# Lab notebook: a minibinder against a Streptomyces Family dehydratase

Target, a Family dehydratase from Streptomyces (possibly one domain of it): MGQVLGTSADHRIDQERVDAFARVTGDDQWIHVDPGRARAAGGTIVHGHLLLSLIPVMSTEAFTVTDAVRTVNHRLDGVRFRAPVPTGEGVRGRFRLTGARPRVRDWYELVLGVEIELLDGPVVCRAVQTYLCALRT

Starting binder, an 82-residue minibinder: GKYTLEEIEAILEKRLNEAAEGKNLFTVKEEDGQLLILVKGENKTTIYRIDEKTAGKFEEILKEIIKQVKKELKEAKKREAQ

The predicted pose of the binder on its target:
């Protein structure tokens, strides 16, 4: 398949968002949450998992499936973090449809190739997201 | 209306190409016993799906897809006019 579906809106990830994610997850390593200490390293950076957490909202901005009443995360495969994202930068997600197949009862599967990129490039994260979609009855 | 998926695919290609006025606004693909119809907006794709279970509703679904293709054609023409 490999058909490009769309590109999300721009998502800016400022220090407030990084700090909130750190609080929610407990991942408060100094490179994420301590700007003073991170200054020597060029500033704080965004958690890799925060980038992954944006995939659902980015998906809704890149495509719609008209006969699905509910979409559920099923699998996230092949995750590669390719470059750090400095805090304050914007990112967007690019989605490709790489597979689709029926599942049991009233469900089907969509497989998406996802690239998360800085607004000026490069790609900073690649992943394969599989959704299960529930059909209307 | 009883149609096979092959017949539905052929009708989709003809009717959607007419609705799109020949512009590249949709893709029809067969995959694993289902038809996927991708209607392309500027940054967002609307995905329609038809399989043997839903083929009986083809005419209803076709109307929805044509409406979406015409919407995207209108939007594409606006962008070209700028």
């Amino acid at each position: 398949m490999g058909q490009v579906l769309g590109t999300s809106a721009d998502h800016r990830i400022d220090q407030e968002r990084v700090d909130a994610f750190a609080r929610v997850t407990g991942d408060d390593q100094w490179i994420h949450v301590d700007p003073g200490r991170a200054r020597a390293a060029g500033g704080t950076i965004v958690h890799g998992h925060l980038l992954l957490s944006l995939i659902p909202v980015m998906s809704t901005e890149a495509f719609t499936v008209t006969d699905a009443v509910r979409t559920v995360n099923h699998r996230l495969d092949g995750v590669r973090f390719r470059a750090p994202v400095p805090t304050g930068e914007g990112v967007r997600g690019r989605f490709r449809l790489t597979g689709a197949r029926p599942r049991v009862r009233d469900w089907y599967e969509l497989v998406l190739g996802v690239e998360i990129e800085l607004l000026d490039g490069p790609v900073v994260c690649r992943a394969v997201q599989t959704y299960l979609c529930a059909l209307r009855t | 209306g009883k149609y096979t998926l092959e017949e539905i695919e052929a009708i989709l290609e003809k009717r959607l190409n007419e609705a799109a006025e020949g512009k590249n606004l949709f893709t029809v693909k067969e995959e694993d016993g289902q038809l996927l119809i991708l209607v392309k907006g500027e940054n967002k794709t609307t995905i329609y799906r038809i399989d043997e279970k839903t083929a009986g509703k083809f005419e209803e679904i076709l109307k929805e897809i044509i409406k979406q293709v015409k919407k995207e054609l209108k939007e594409a023409k606006k962008r070209e006019a700028q």

Structures and binding effects in this notebook are all computed predictions, not experimental findings.

## The site

The target surface combines strands, including Gln3 to Thr7 and Phe63 to Val65, with a short helical stretch at Thr60 to Ala62. Leu5, Phe63, Val65, Tyr108 and Leu135 offer greasy or aromatic surface, Glu61, Asp67 and Asp106 bring negative charge, and Arg101 sits beside Pro102.

In the starting model, the binder's third strand runs along this surface. Thr45 and Ile47 pair with target strands through their backbones, and Ile47 also buries its side chain against Leu5, Phe63 and Val65. Lys44 reaches the Thr60 to Thr64 stretch. Arg49 forms a salt bridge with Asp67, and Lys53 forms one with Asp106. On the binder's first two strands and the loop between them, Glu31, Asp32, Gln34 and Leu38 touch the target's Gln3 and its Ala100 to Pro102 segment.

Each step below changes the working design, meaning the best predicted design so far.

## Step 1: p.Glu9Lys, p.Asp32Tyr and p.Thr54Asn

The triple variant is built from the starting design. Toward the target, it is predicted to be the stronger binder, and it becomes the working design. Asp32, in a binder loop, rests against target Arg101 and Pro102, and Tyr32 keeps both contacts. Lys9, on the first helix, touches nothing on the target, as Glu9 did before it. Asn54 makes only slight contact with Asp67. Binder Glu31 loses its hydrogen bond to the backbone of Ala100. The larger, aromatic Tyr32 may help, but the three substitutions are not separated.

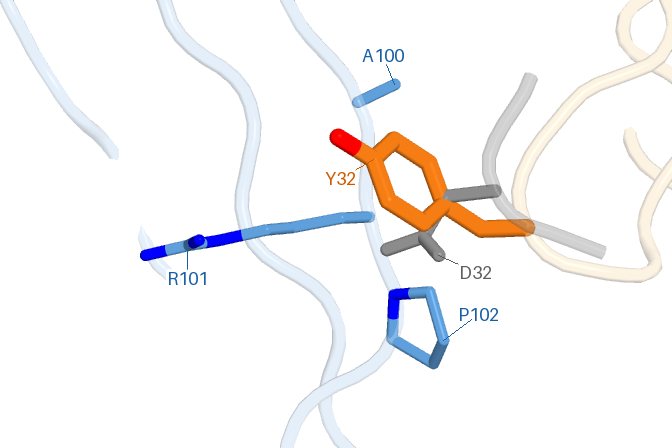
Close-up of p.Asp32Tyr with target residues Ala100, Arg101 and Pro102 in blue, the old side chain in gray and the new one in orange. Here and below, any dashes link polar atoms that lie close in one sampled model; the text goes by what most predictions agree on, which may be fewer bonds.

## Step 2: p.Lys44Asp and p.Arg49Tyr

In the presence of both substitutions, predicted binding to the target appears diminished, so the working design stays as it was. Lys44, in a loop, hydrogen-bonds to the backbone of Thr60 and lies against Glu61, Ala62 and Phe63, whereas Asp44 keeps only Ala62. On strand 3, Tyr49 holds on to Tyr108 and Leu135 and adds Val65, but gives up Arg49's salt bridge with Asp67. Binder Asp51 gains contact with Tyr108, while binder Glu64 comes close to like-charged Asp67. Charge is the probable problem, though the pair cannot be split.

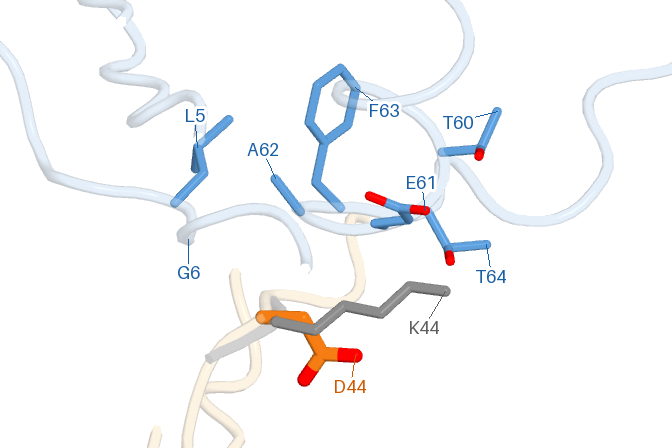
Close-up of p.Lys44Asp with target residues Leu5, Gly6, Thr60, Glu61, Ala62, Phe63 and Thr64.

## Step 3: p.Thr27Lys

The p.Thr27Lys mutant should bind the target about as the working design does, and it is not carried forward. Thr27, on the first strand, only grazes target Gln3, while Lys27 hydrogen-bonds to it. A new polar contact at this spot appears to add little, and the model does not show why.

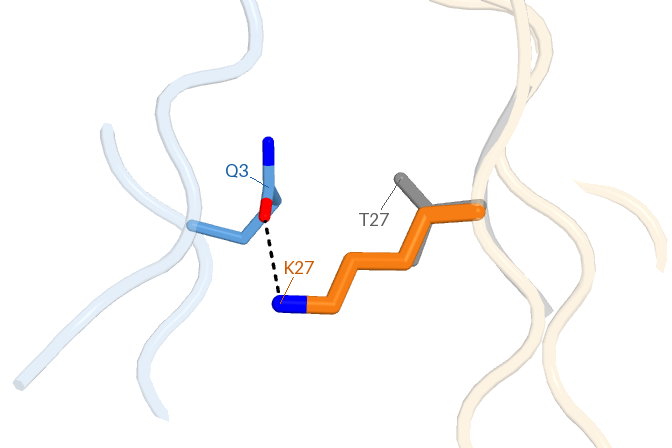
Close-up of p.Thr27Lys with target residue Gln3.

## Step 4: p.Ile47Pro

After p.Ile47Pro, the binder likely binds far more loosely, and the substitution is dropped. Ile47 sits mid-strand, packed on Leu5, Phe63 and Val65, with its backbone hydrogen-bonded to Thr64 and Thr66. With Pro47 the model no longer settles on a reliable placement, so there are no new contacts to read. Proline has no backbone N–H to offer, which probably makes it a poor fit for a strand that pairs with the target.

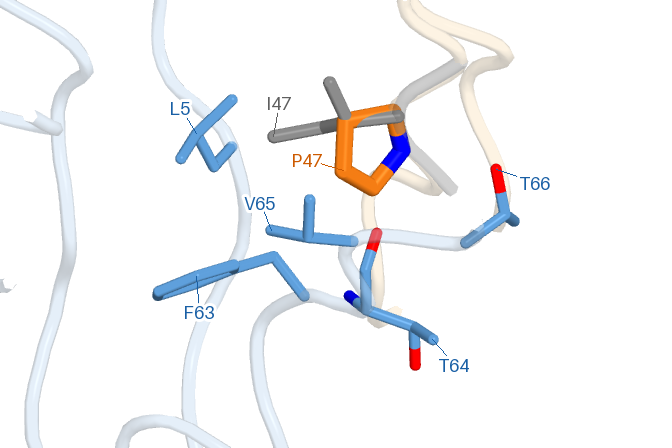
Close-up of p.Ile47Pro, the variant laid onto the earlier design's pose, with target residues Leu5, Phe63, Thr64, Val65 and Thr66.

## Step 5: p.Glu21Gly and p.Lys40His

Here the binder carries p.Glu21Gly and p.Lys40His, and it is predicted to outperform the working design in binding the target. Both substitutions are carried forward. Position 21 lies in a loop away from the target before and after. On strand 2, Lys40 makes only marginal contact with Gln3, while His40 settles against it. The flatter, aromatic histidine may suit Gln3 better, but the glycine's share is unknown.

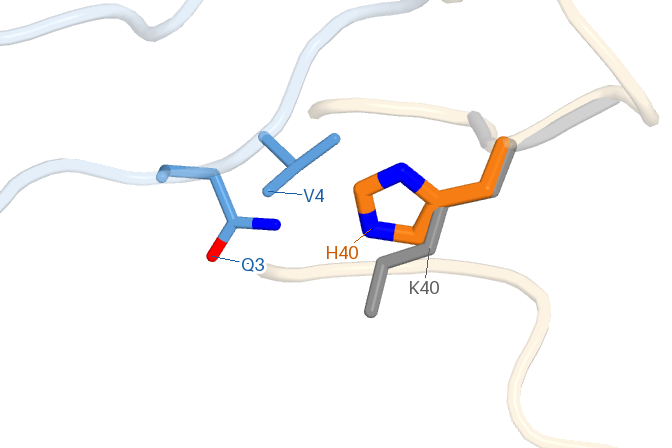
Close-up of p.Lys40His with target residues Gln3 and Val4.

## Step 6: p.Lys67Ala

The p.Lys67Ala variant is built from the new working design. Toward the target, it is predicted to be neither clearly stronger nor weaker, and it is set aside. Lys67 is on the second helix and has no steady contact with the target, and nor does Ala67. Removing a charge this far from the interface would be expected to matter little.

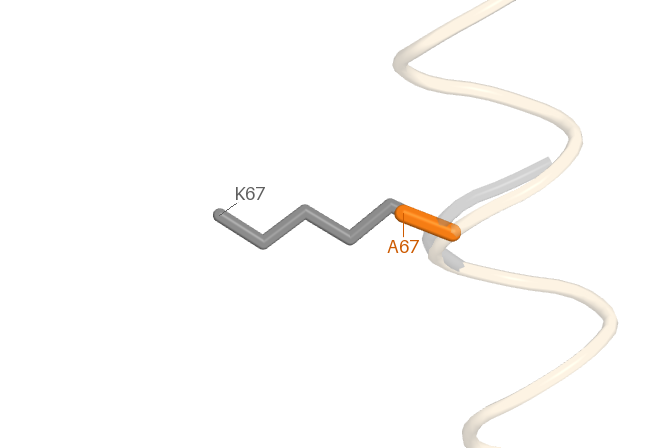
Close-up of p.Lys67Ala, where no target residue is close enough to be drawn.

## Step 7: p.Tyr32His

In the presence of p.Tyr32His, predicted binding to the target appears essentially unaffected, and Tyr32 stays. The histidine rests on Arg101 and Pro102 just as the tyrosine does. Both side chains are flat and aromatic, which may be why one can stand in for the other.

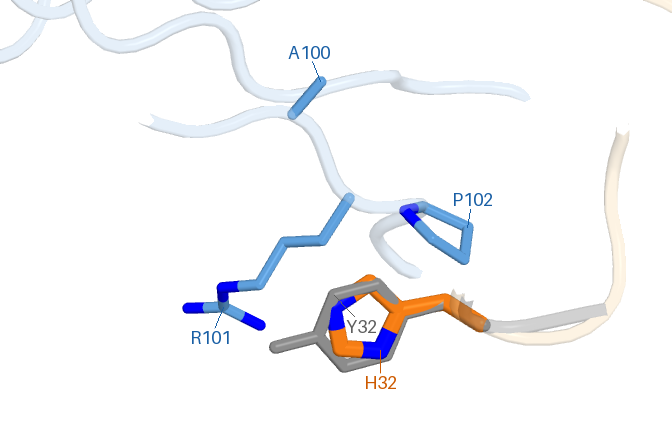
Close-up of p.Tyr32His with target residues Ala100, Arg101 and Pro102.

## Step 8: p.Arg49Asp

The p.Arg49Asp mutant should bind the target far less avidly than the working design, so Arg49 is kept. Arg49 pairs with Asp67 in a salt bridge and lies along Tyr108 and Leu135. Asp49 loses all of this and leaves one negative charge facing another. With a single substitution, the predicted loss belongs to this position, and charge repulsion is the natural inference.

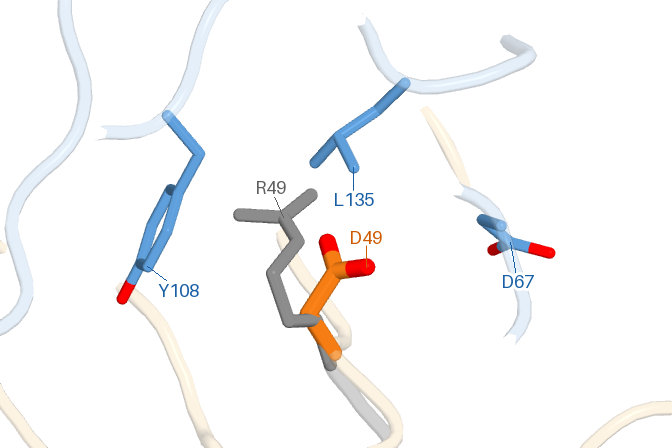
Close-up of p.Arg49Asp with target residues Asp67, Tyr108 and Leu135.

## Step 9: p.Tyr32Leu, p.Leu36Ala and p.Lys44Ile

After these three substitutions, the binder likely binds far more loosely, and none is kept. Before the change, Tyr32 covers Arg101 and Pro102, Leu36 lightly meets Leu97 and Ala100, and Lys44 spans Thr60 to Thr64. Afterward the model offers no dependable pose, so the new contacts cannot be judged. Losing the aromatic ring at 32 or bulk at 36 could contribute, but nothing here assigns the blame.

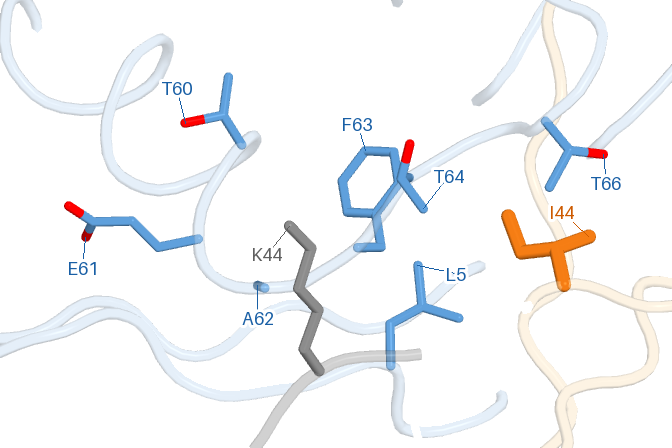
Close-up of p.Lys44Ile, the variant laid onto the earlier design's pose, with target residues Leu5, Thr60, Glu61, Ala62, Phe63, Thr64 and Thr66.

## Step 10: p.Tyr32Phe

Here the binder carries p.Tyr32Phe, which is predicted to roughly match the working design in binding the target. It is not adopted. Phe32 keeps the contacts with Arg101 and Pro102. The two residues differ only by a hydroxyl group, so that group is probably not essential here.

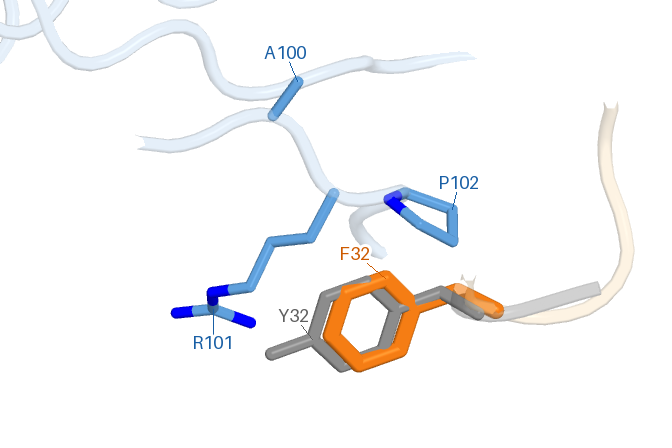
Close-up of p.Tyr32Phe with target residues Ala100, Arg101 and Pro102.

## Step 11: p.Asn43Ser and p.Lys44Glu

The double variant is built from the working design. Toward the target, it is predicted to be much the weaker binder, and it is rejected. Ser43 preserves the backbone pairing with Thr7. Glu44 retains only Ala62 from Lys44's broad set of contacts, and neighboring Thr46 lets go of Thr64. New contacts from binder Glu31, Leu36 and Leu38 do not make up for this. A negative side chain near Glu61 is the likelier culprit, though serine's part is untested.

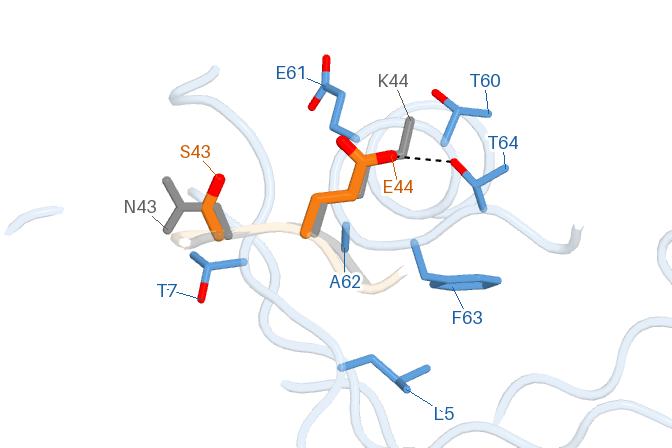
Close-up of p.Asn43Ser and p.Lys44Glu with target residues Leu5, Thr7, Thr60, Glu61, Ala62, Phe63 and Thr64.

## Step 12: p.Leu36Phe, p.Tyr48Phe and p.Lys53Met

In the presence of these three substitutions, predicted binding to the target appears diminished, and the working design stands. Phe36 packs against Ala100 and Tyr108, more than Leu36 manages, and Phe48 keeps Tyr48's contact with Thr66. Met53, however, has no charge with which to replace Lys53's salt bridge to Asp106. That loss may outweigh the added aromatic surface, but the three are not tested apart.

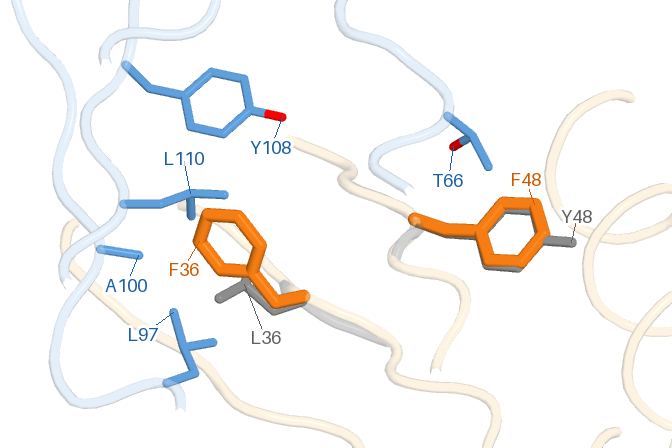
Close-up of p.Leu36Phe and p.Tyr48Phe with target residues Thr66, Leu97, Ala100, Tyr108 and Leu110.

## Step 13: p.Leu38Ala and p.Ile47Val

The double mutant should bind the target far less avidly than the working design, and it is discarded. Ala38 no longer reaches Gln3. Val47 keeps its backbone bonds and its hold on Val65 but loses Leu5. Both side chains shrink, so lost greasy surface is a reasonable inference, with the shares unknown.

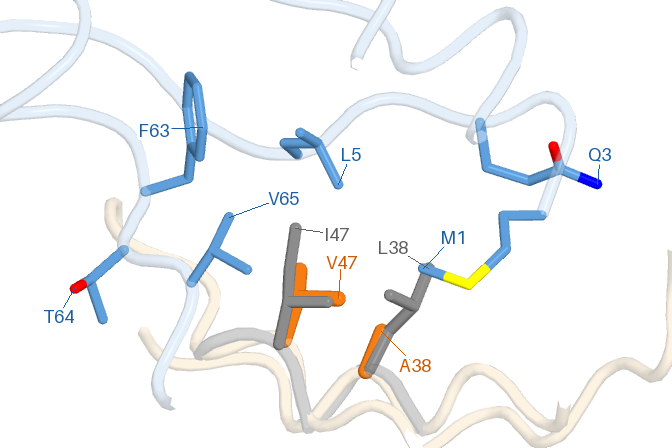
Close-up of p.Leu38Ala and p.Ile47Val with target residues Met1, Gln3, Leu5, Phe63, Thr64 and Val65.

## Step 14: p.Thr27Val, p.Leu38Trp and p.Ile47Ala

After these three substitutions, the binder likely binds far more loosely, and all are dropped. Trp38 spreads over Gln3, Leu5 and Leu97, and His40 gains a hydrogen bond to Gln3. Val27 loses its slight touch on Gln3. Ala47 keeps the backbone bonds and Val65 but gives up Leu5. The small alanine may leave a gap that the tryptophan does not repair, though the combination hides each effect.

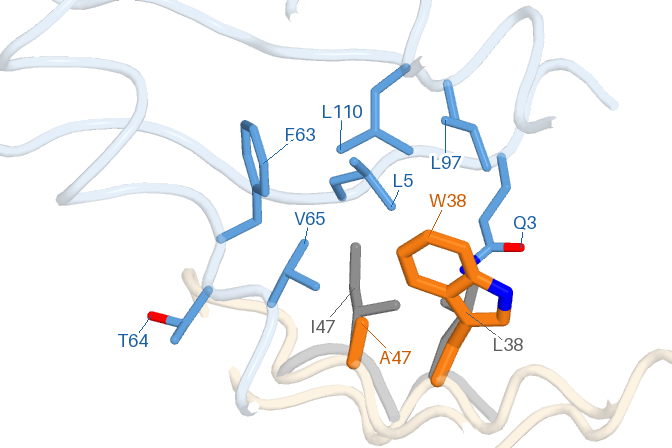
Close-up of p.Leu38Trp and p.Ile47Ala with target residues Gln3, Leu5, Phe63, Thr64, Val65, Leu97 and Leu110.

## Step 15: p.Gln34Thr

Here the binder carries p.Gln34Thr, which is predicted to outperform the working design in binding the target, so it is carried forward. Gln34, on strand 2, has only faint contact with Ala100, Arg101 and Pro102. Thr34 packs on Tyr108 instead, and Arg49 now also lies against Val65 and Asp67. The shorter, less polar side chain probably suits the tyrosine better.

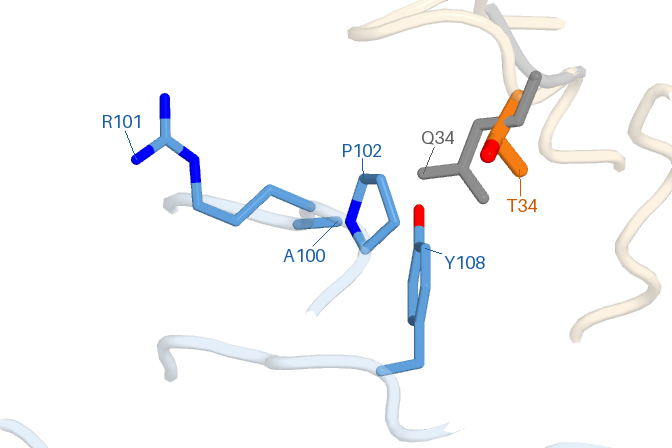
Close-up of p.Gln34Thr with target residues Ala100, Arg101, Pro102 and Tyr108.

## Step 16: p.Lys44Asn

The p.Lys44Asn variant is built from the updated working design. Toward the target, it is predicted to be neither clearly stronger nor weaker, and Lys44 remains. Asn44 touches only Ala62, Thr46 loses Thr64, and Arg49 loses Val65. These losses would suggest a cost, and the contacts do not explain its absence. Unlike aspartate or glutamate, asparagine brings no negative charge toward Glu61.

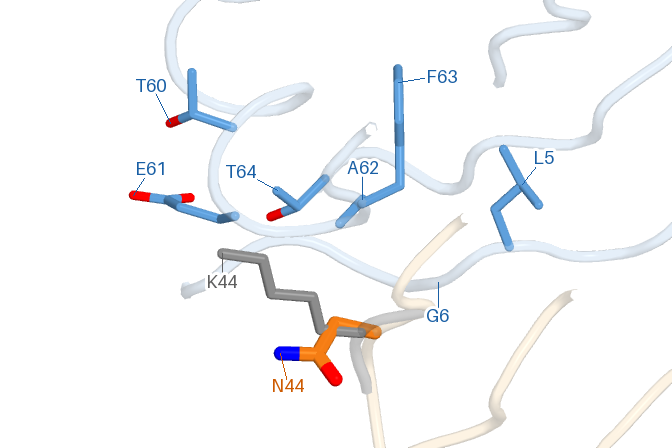
Close-up of p.Lys44Asn with target residues Leu5, Gly6, Thr60, Glu61, Ala62, Phe63 and Thr64.

## The final design

The best predicted design carries p.Glu9Lys, p.Glu21Gly, p.Asp32Tyr, p.Gln34Thr, p.Lys40His and p.Thr54Asn, and is expected to bind far better than the starting design: GKYTLEEIKAILEKRLNEAAGGKNLFTVKEEYGTLLILVHGENKTTIYRIDEKNAGKFEEILKEIIKQVKKELKEAKKREAQ

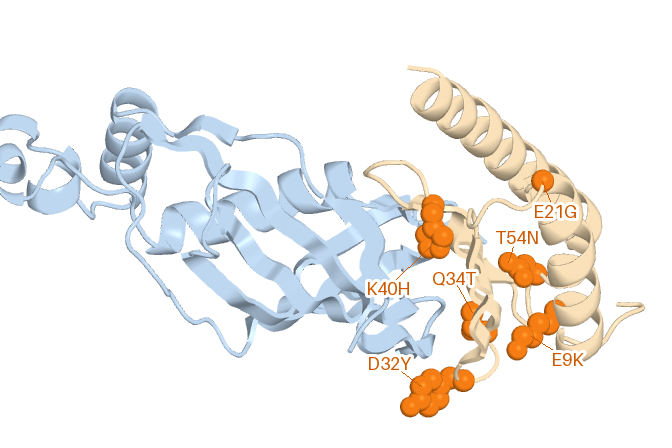
The whole final complex, with the target in pale blue, the binder in pale orange, and the side chains that differ from the start as orange spheres.

## What this target wants from a binder

The predictions favor a binder whose third strand pairs with the target by backbone and fills the surface by side chain. At position 47 they favor isoleucine: proline alone is far worse, and valine and alanine also fare badly, though only in combinations. Position 49 wants a positive charge for Asp67 on a side chain long enough to lie along Tyr108 and Leu135, and aspartate is the change to avoid.

Position 44 tolerates lysine or asparagine, while acidic residues near Glu61 look risky, if only from combined substitutions. Lysine at 53 is worth keeping for Asp106, with the same reservation.

On the other side of the interface, position 32 accepts tyrosine, phenylalanine or histidine against Arg101 and Pro102, so an aromatic ring seems to matter more than its exact identity. A small threonine at 34 suits Tyr108. Leucine at 38 and histidine at 40 seem to suit Gln3, but neither is tested alone. At 27 and 67, the single substitutions tried change little, so effort is better spent elsewhere.